# Side-chain swaps in an antibody against HPr

The target was the phosphocarrier protein HPr from Actinomycetota.

Target sequence: MPERRVTIGSTVGLHARPASIFVKAAAASPVPVTIGRPGGGQVDARSILAVLALGARYGEEVVLRAEGDGADSVLEELASLLAQDLDADR

Starting antibody Fv, numbered sequentially along each chain: VH: QVQLVQSGAEVKKPGASVKVSCKAFGYTFTIHFIHWVRQAPGQGLEWVGSIIPTVGETKYAQKFQGRVTMTRDTSISTAYMELSRLRSDDTAVYYCARLVFKNNHLVFDVWGQGTMVTVSS VL: DIQMTQSPSSVSASVGDRVTIACRASQDISNLLNWYQQRPGKAPQLLIYAASTLQSGVPSRFSGSGSGTDFTLTINSLQPEDFATYYCQQSKFVPYTFGGGTKLEIK

In silico complex, binder last:
Amino acid sequence: MPERRVTIGSTVGLHARPASIFVKAAAASPVPVTIGRPGGGQVDARSILAVLALGARYGEEVVLRAEGDGADSVLEELASLLAQDLDADR
Amino acid sequence: QVQLVQSGAEVKKPGASVKVSCKAFGYTFTIHFIHWVRQAPGQGLEWVGSIIPTVGETKYAQKFQGRVTMTRDTSISTAYMELSRLRSDDTAVYYCARLVFKNNHLVFDVWGQGTMVTVSS
Amino acid sequence: DIQMTQSPSSVSASVGDRVTIACRASQDISNLLNWYQQRPGKAPQLLIYAASTLQSGVPSRFSGSGSGTDFTLTINSLQPEDFATYYCQQSKFVPYTFGGGTKLEIK
Repeated sequence: MPERRVTIGSTVGLHARPASIFVKAAAASPVPVTIGRPGGGQVDARSILAVLALGARYGEEVVLRAEGDGADSVLEELASLLAQDLDADR
Repeated sequence: QVQLVQSGAEVKKPGASVKVSCKAFGYTFTIHFIHWVRQAPGQGLEWVGSIIPTVGETKYAQKFQGRVTMTRDTSISTAYMELSRLRSDDTAVYYCARLVFKNNHLVFDVWGQGTMVTVSS
Repeated sequence: DIQMTQSPSSVSASVGDRVTIACRASQDISNLLNWYQQRPGKAPQLLIYAASTLQSGVPSRFSGSGSGTDFTLTINSLQPEDFATYYCQQSKFVPYTFGGGTKLEIK
């Protein structure tokens, strides 16, 4: 199963606007994606409630998983998104 | 071959607008962000803003807020930057570049050839 | 915003020389620093990322070092194609910012 590890780059963490952008991108993906902490449970990346409950913070490492055609490309896109600071408002 | 191809040079008068295009080849357009960077004659590089092609979300440098609009058309793998109310100090080469996530680092690995925009009084 | 300061702003050197270019960030950016080469009339090209990792296809005469706020690009045994302008760029905080550039000229 393809996976990608990424360090959260948004200074507010995976909350509010960064979380919304991430979920929107995951929902546009042609394959299902999950996100979780290393060694922890995976949640559905298409669920805003599940992603907010995960509550990943700035500087924390998360694991993205996907399978199916195009999984590696989707993981690359979503990892790039999570690595950037997406918070336009503070 | 991964390539970004930009529209041709433009000459504009102060107060006009310009729209520069950036067409992507050789990769799936939606998986990487497109950024815009400009370079005034004899000067360094200045970040203008970015767009997330999948969702259309944008971020602009504060200096350009209110004057720049970045869009994309995913059906033709093309990003656009429009700059309005042009001034002579907007004279520059405008580059698009893709930002990729490479070994846990963000890099601009491919740049367009640049579009010269000249604003003459 | 993170200010990136390059020095020197220009340098004259001969083929075969060793050149060192410095880049300083206004705050800690760990190793999140990239180097680009821009030949006259061309777009910038990625040279080094993560402070010290060479991009594929970049000759081993290029090297990068540093962490935190102070970074260095070194070119060993200059070749004619190395006469260009070099930019550092921090990738930790948006807006991404570039150094003012270092122009390397033949003399």

Every structure and effect on binding described here was predicted by computer, and none was measured.

Design 1. The predicted binding call for heavy L99D was a large loss against the starting antibody. The leucine, in CDR-H3, had rested against the target's Q84, and with aspartate there the antibody could not be placed reliably. A short, charged side chain was probably a poor substitute for a nonpolar surface, since shielding a charge from water is costly. The start remained the running best.

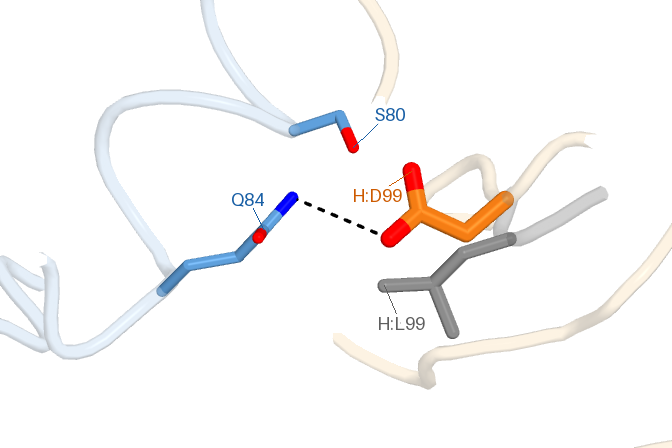
Heavy L99D near target S80 and Q84, with the old side chain in gray, the new one in orange and target residues in blue. These views use one predicted model apiece and draw its polar contacts as dashes; the description keeps to bonds found in a majority of the models.

Design 2. With heavy I31A applied, modelled binding was enhanced. Like the isoleucine, this CDR-H1 alanine touched target S73, but it also formed a backbone-to-backbone hydrogen bond with target E77. Heavy T28 gained packing and a hydrogen bond with target S73, and light Y96 gained a hydrogen bond to target Q84. The smaller side chain may have let the loop settle closer to the target's helix. The swap was carried forward.

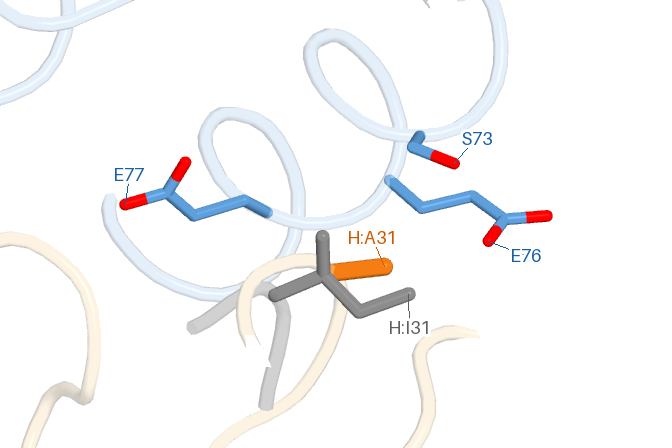
Heavy I31A beside target S73, E76 and E77.

Design 3. For the light F93T variant, binding was expected to be stronger than the running best's. The phenylalanine in CDR-L3 had only grazed target T11 and D85, whereas threonine sat against D85 and hydrogen-bonded to both its side chain and its backbone. Next door, light V94 gained a backbone hydrogen bond with target D85 and contact with target L86, although heavy T28 lost its hydrogen bond to target S73. A small hydroxyl-bearing residue seemed to suit this acidic loop position better than a ring, and the swap was kept.

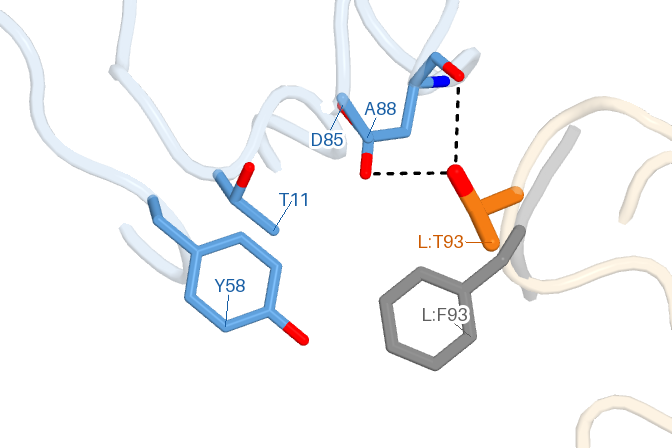
Light F93T with target T11, Y58, D85 and A88.

Design 4. The computed effect of heavy A31H on binding was strongly negative. Alanine had combined contact at target S73 with the backbone bond to target E77, while histidine left no dependable model of the complex. Its ring was plausibly too large for such a close approach, and alanine stayed.

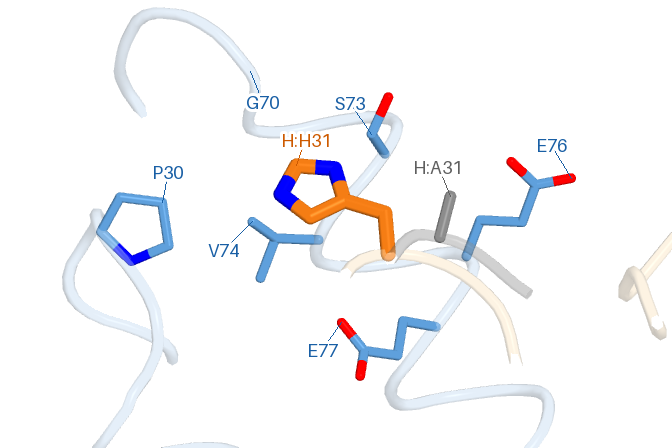
Heavy A31H among target P30, G70, S73, V74, E76 and E77.

Design 5. Bottom line on light V94G: much poorer predicted binding. Valine had leaned on target L86 and shared a backbone hydrogen bond with target D85, but glycine merely brushed target D85 and A88. Heavy K59 lost its bond to the backbone of target L86, and heavy T28 and A31 came away from target S73. New contacts, from heavy F33 to target L86 and from light Y96 to the backbone of target D85, did not compensate. Glycine likely loosened the loop as well as removing a packing surface, so valine was retained.

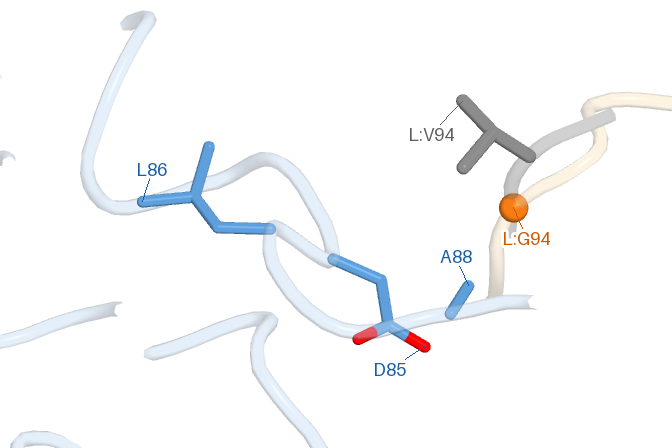
Light V94G next to target D85, L86 and A88.

Design 6. The binding call for light K92R was essentially no predicted change. The CDR-L3 lysine had made only glancing contact with target Y58 and D85. Arginine lay against that tyrosine, hydrogen-bonded to it and formed a salt bridge with the aspartate. These added contacts did not explain the flat result, though the cost of pulling polar groups out of water may have offset them. The running best kept its lysine.

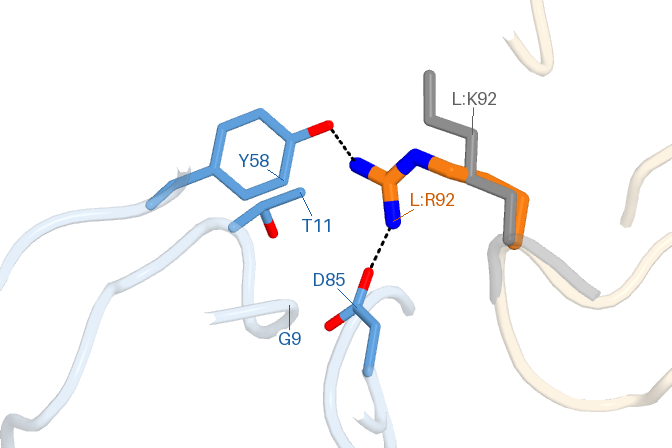
Light K92R with target G9, T11, Y58 and D85.

Design 7. With heavy A31V applied, binding was predicted to be sharply reduced. Valine touched target S73 and E76 but lacked alanine's backbone bond to target E77. Heavy T28 also lost contact with target S73, and light Y96 lost its bond to target Q84. Even a modest branched side chain appeared to prop the loop away from the helix, and the swap was dropped.

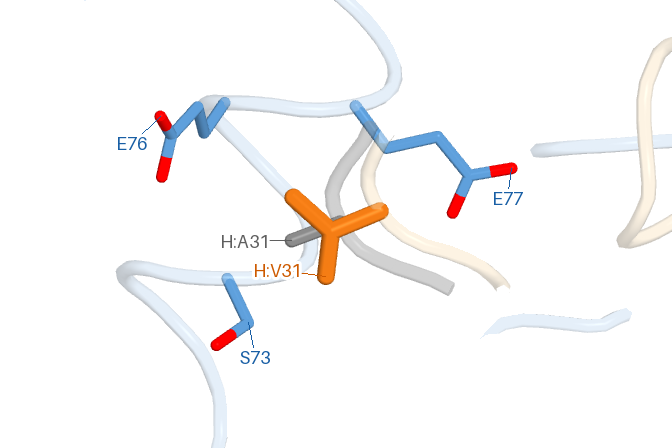
Heavy A31V beside target S73, E76 and E77.

Design 8. For the heavy V100Q variant, expected binding was stronger than the running best's. This CDR-H3 position hardly met the target in either form: valine skimmed target S80, and glutamine skimmed target E76. The clearer changes were nearby. Heavy F101 gained a backbone hydrogen bond to target E76, heavy A31 gained contact with the same residue, and packing against target S80 passed from heavy F101 to heavy F33. The benefit was therefore probably indirect, through a small adjustment of the loops. This design became the running best.

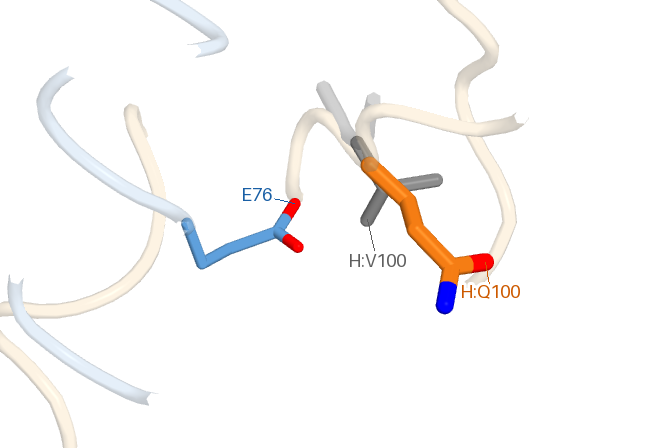
Heavy V100Q near target E76.

Design 9. The modelled effect of heavy F33N on binding was negative by a wide margin. The CDR-H1 ring had spread across target S80, L81 and Q84, whereas asparagine offered a hydrogen bond to Q84. The antibody shifted, with heavy A31 and F101 losing their links to target E76 and heavy N104 losing contact with target V6. A polar bond apparently could not replace broad nonpolar packing, so phenylalanine stayed.

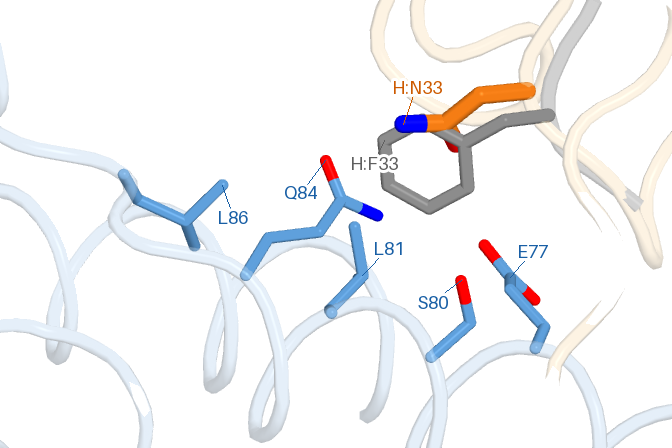
Heavy F33N with target E77, S80, L81, Q84 and L86.

Design 10. Bottom line on heavy H32R: far poorer computed binding. Arginine preserved the histidine's contact with target E76 and added a salt bridge to it. However, its CDR-H1 neighbours gave ground, as heavy A31 left target E76 and heavy F33 ceded target S80 to heavy F101. Fitting in the long side chain may have disturbed the loop more than the charge pair repaid. The running best was unchanged.

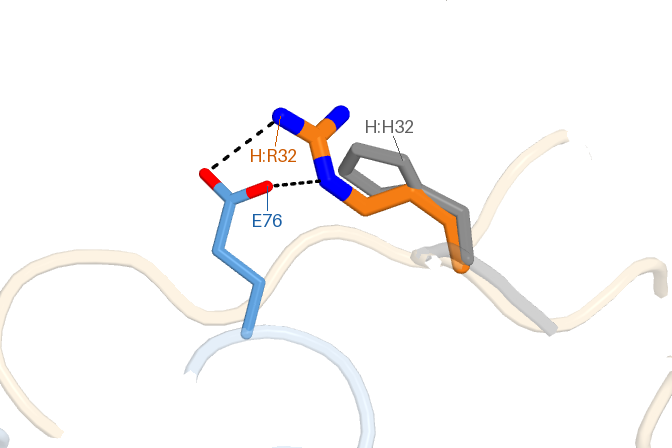
Heavy H32R next to target E76.

Design 11. The call for heavy A31V, this time with heavy Q100 in place, was a large loss of predicted binding. Valine kept contact with target S73 and E76 but again gave up the backbone bond to target E77. Heavy T28 left target S73, heavy F101 lost its bond to target E76, and target S80 met heavy F101 instead of heavy F33. Space here seemed as limited as before, and alanine was retained.

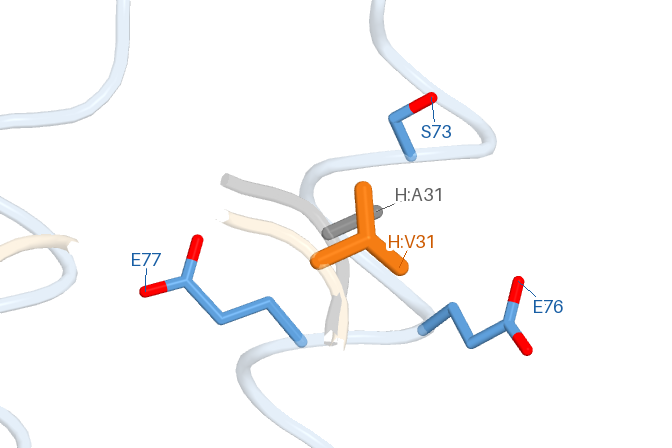
Heavy A31V shown with target S73, E76 and E77.

Design 12. With heavy F101Q applied, modelled binding fell steeply. The CDR-H3 phenylalanine had covered a nonpolar patch formed by V6 on a target strand and A79 and A83 on a target helix. The glutamine variant had no reliable placement, presumably because a polar amide matched that patch poorly. It was not carried forward.

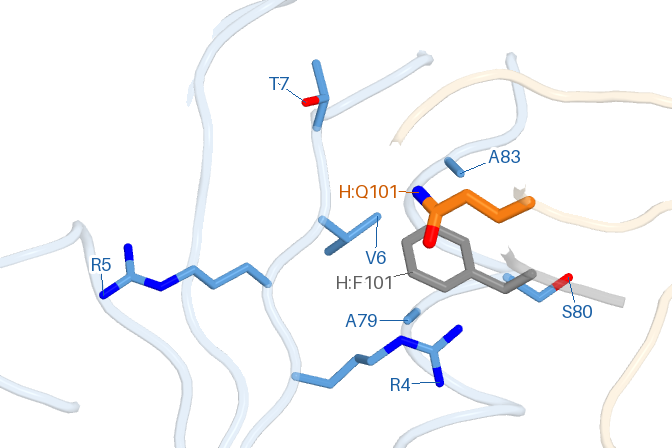
Heavy F101Q among target R4, R5, V6, T7, A79, S80 and A83.

Design 13. For the heavy V55K variant, binding was expected to be far weaker than the running best's. The CDR-H2 valine had nestled against target K24 and A25, and with lysine the arrangement of the complex was uncertain. Extra length, a positive charge beside target K24, or both could have been responsible. Valine stayed.

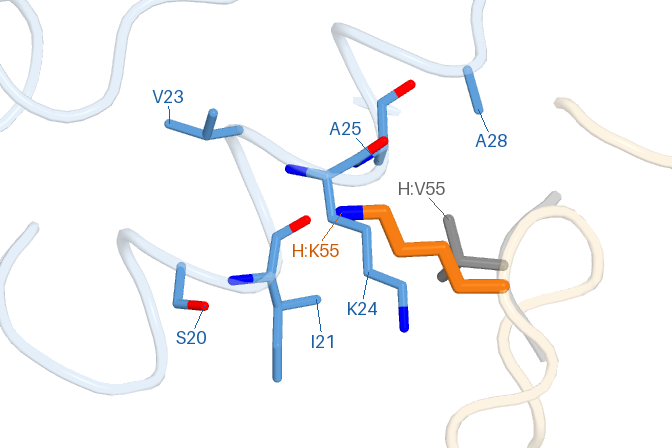
Heavy V55K laid onto the earlier design's pose, with target S20, I21, V23, K24, A25 and A28.

Design 14. The predicted effect of heavy N104F on binding was severely negative. In CDR-H3, the asparagine had lain along target V6 and T7, hydrogen-bonding to both the backbone and the side chain of T7. Phenylalanine yielded no trustworthy complex and was set aside. Its side chain could not make those bonds, and its bulk may also have crowded the target's strand.

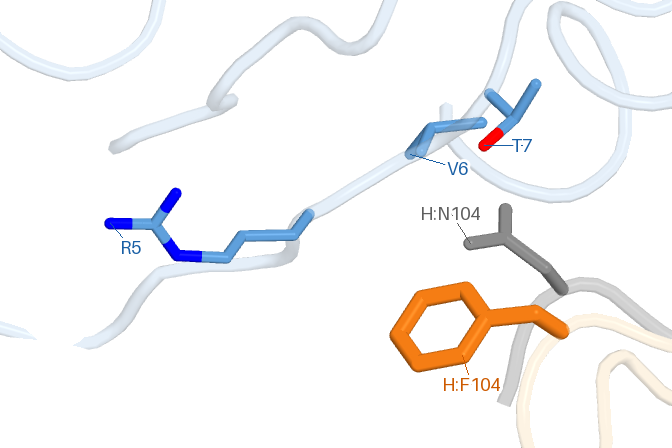
Heavy N104F overlaid on the earlier design's pose, beside target R5, V6 and T7.

Design 15. Bottom line on heavy N104E: much poorer predicted binding. The model was too uncertain to show what, if anything, replaced asparagine's bonds to target T7. Glutamate is longer, and its charged side chain accepts hydrogen bonds without donating any, so polarity alone was seemingly not enough. Asparagine stayed.

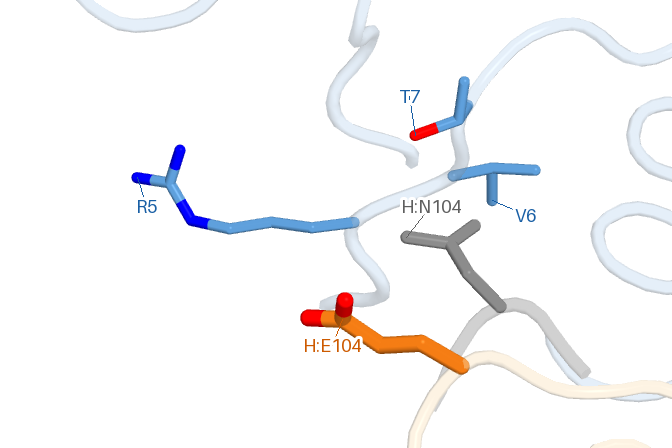
Heavy N104E placed on the earlier design's pose, with target R5, V6 and T7.

The best overall was design 8, which combined heavy I31A, light F93T and heavy V100Q. Its interface was modelled with confidence, and its predicted binding was far better than the starting antibody's.

Final sequence: VH: QVQLVQSGAEVKKPGASVKVSCKAFGYTFTAHFIHWVRQAPGQGLEWVGSIIPTVGETKYAQKFQGRVTMTRDTSISTAYMELSRLRSDDTAVYYCARLQFKNNHLVFDVWGQGTMVTVSS VL: DIQMTQSPSSVSASVGDRVTIACRASQDISNLLNWYQQRPGKAPQLLIYAASTLQSGVPSRFSGSGSGTDFTLTINSLQPEDFATYYCQQSKTVPYTFGGGTKLEIK

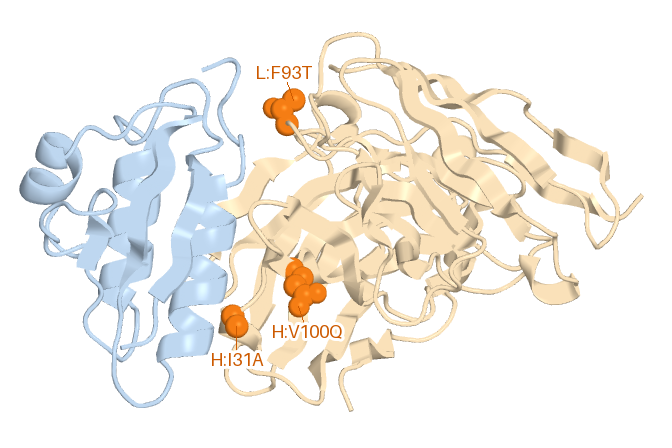
The whole final complex, with the target in pale blue, the antibody in pale orange and side chains that differ from the start as orange spheres.

So what did this target want from a binder? The predictions favored a core of nonpolar packing, with aromatic rings at heavy 33, over target S80, L81 and Q84, and at heavy 101, over target V6, A79 and A83. Leucine at heavy 99 against target Q84 and valine at heavy 55 against target K24 and A25 supported that core.

Around it, the predictions favored compact residues that reached the target's backbone: alanine at heavy 31 for target E77, asparagine at heavy 104 for target T7, and threonine and valine at light 93 and 94 for target D85 and L86. Glutamine was preferred to valine at heavy 100, probably for its influence on nearby residues.

The swaps to avoid, by these predictions, were added bulk at heavy 31, polar or charged replacements in the nonpolar core, glycine at light 94, and a ring or an acid at heavy 104. New salt bridges were no shortcut either, since arginine left predicted binding about the same at light 92 and made it much worse at heavy 32.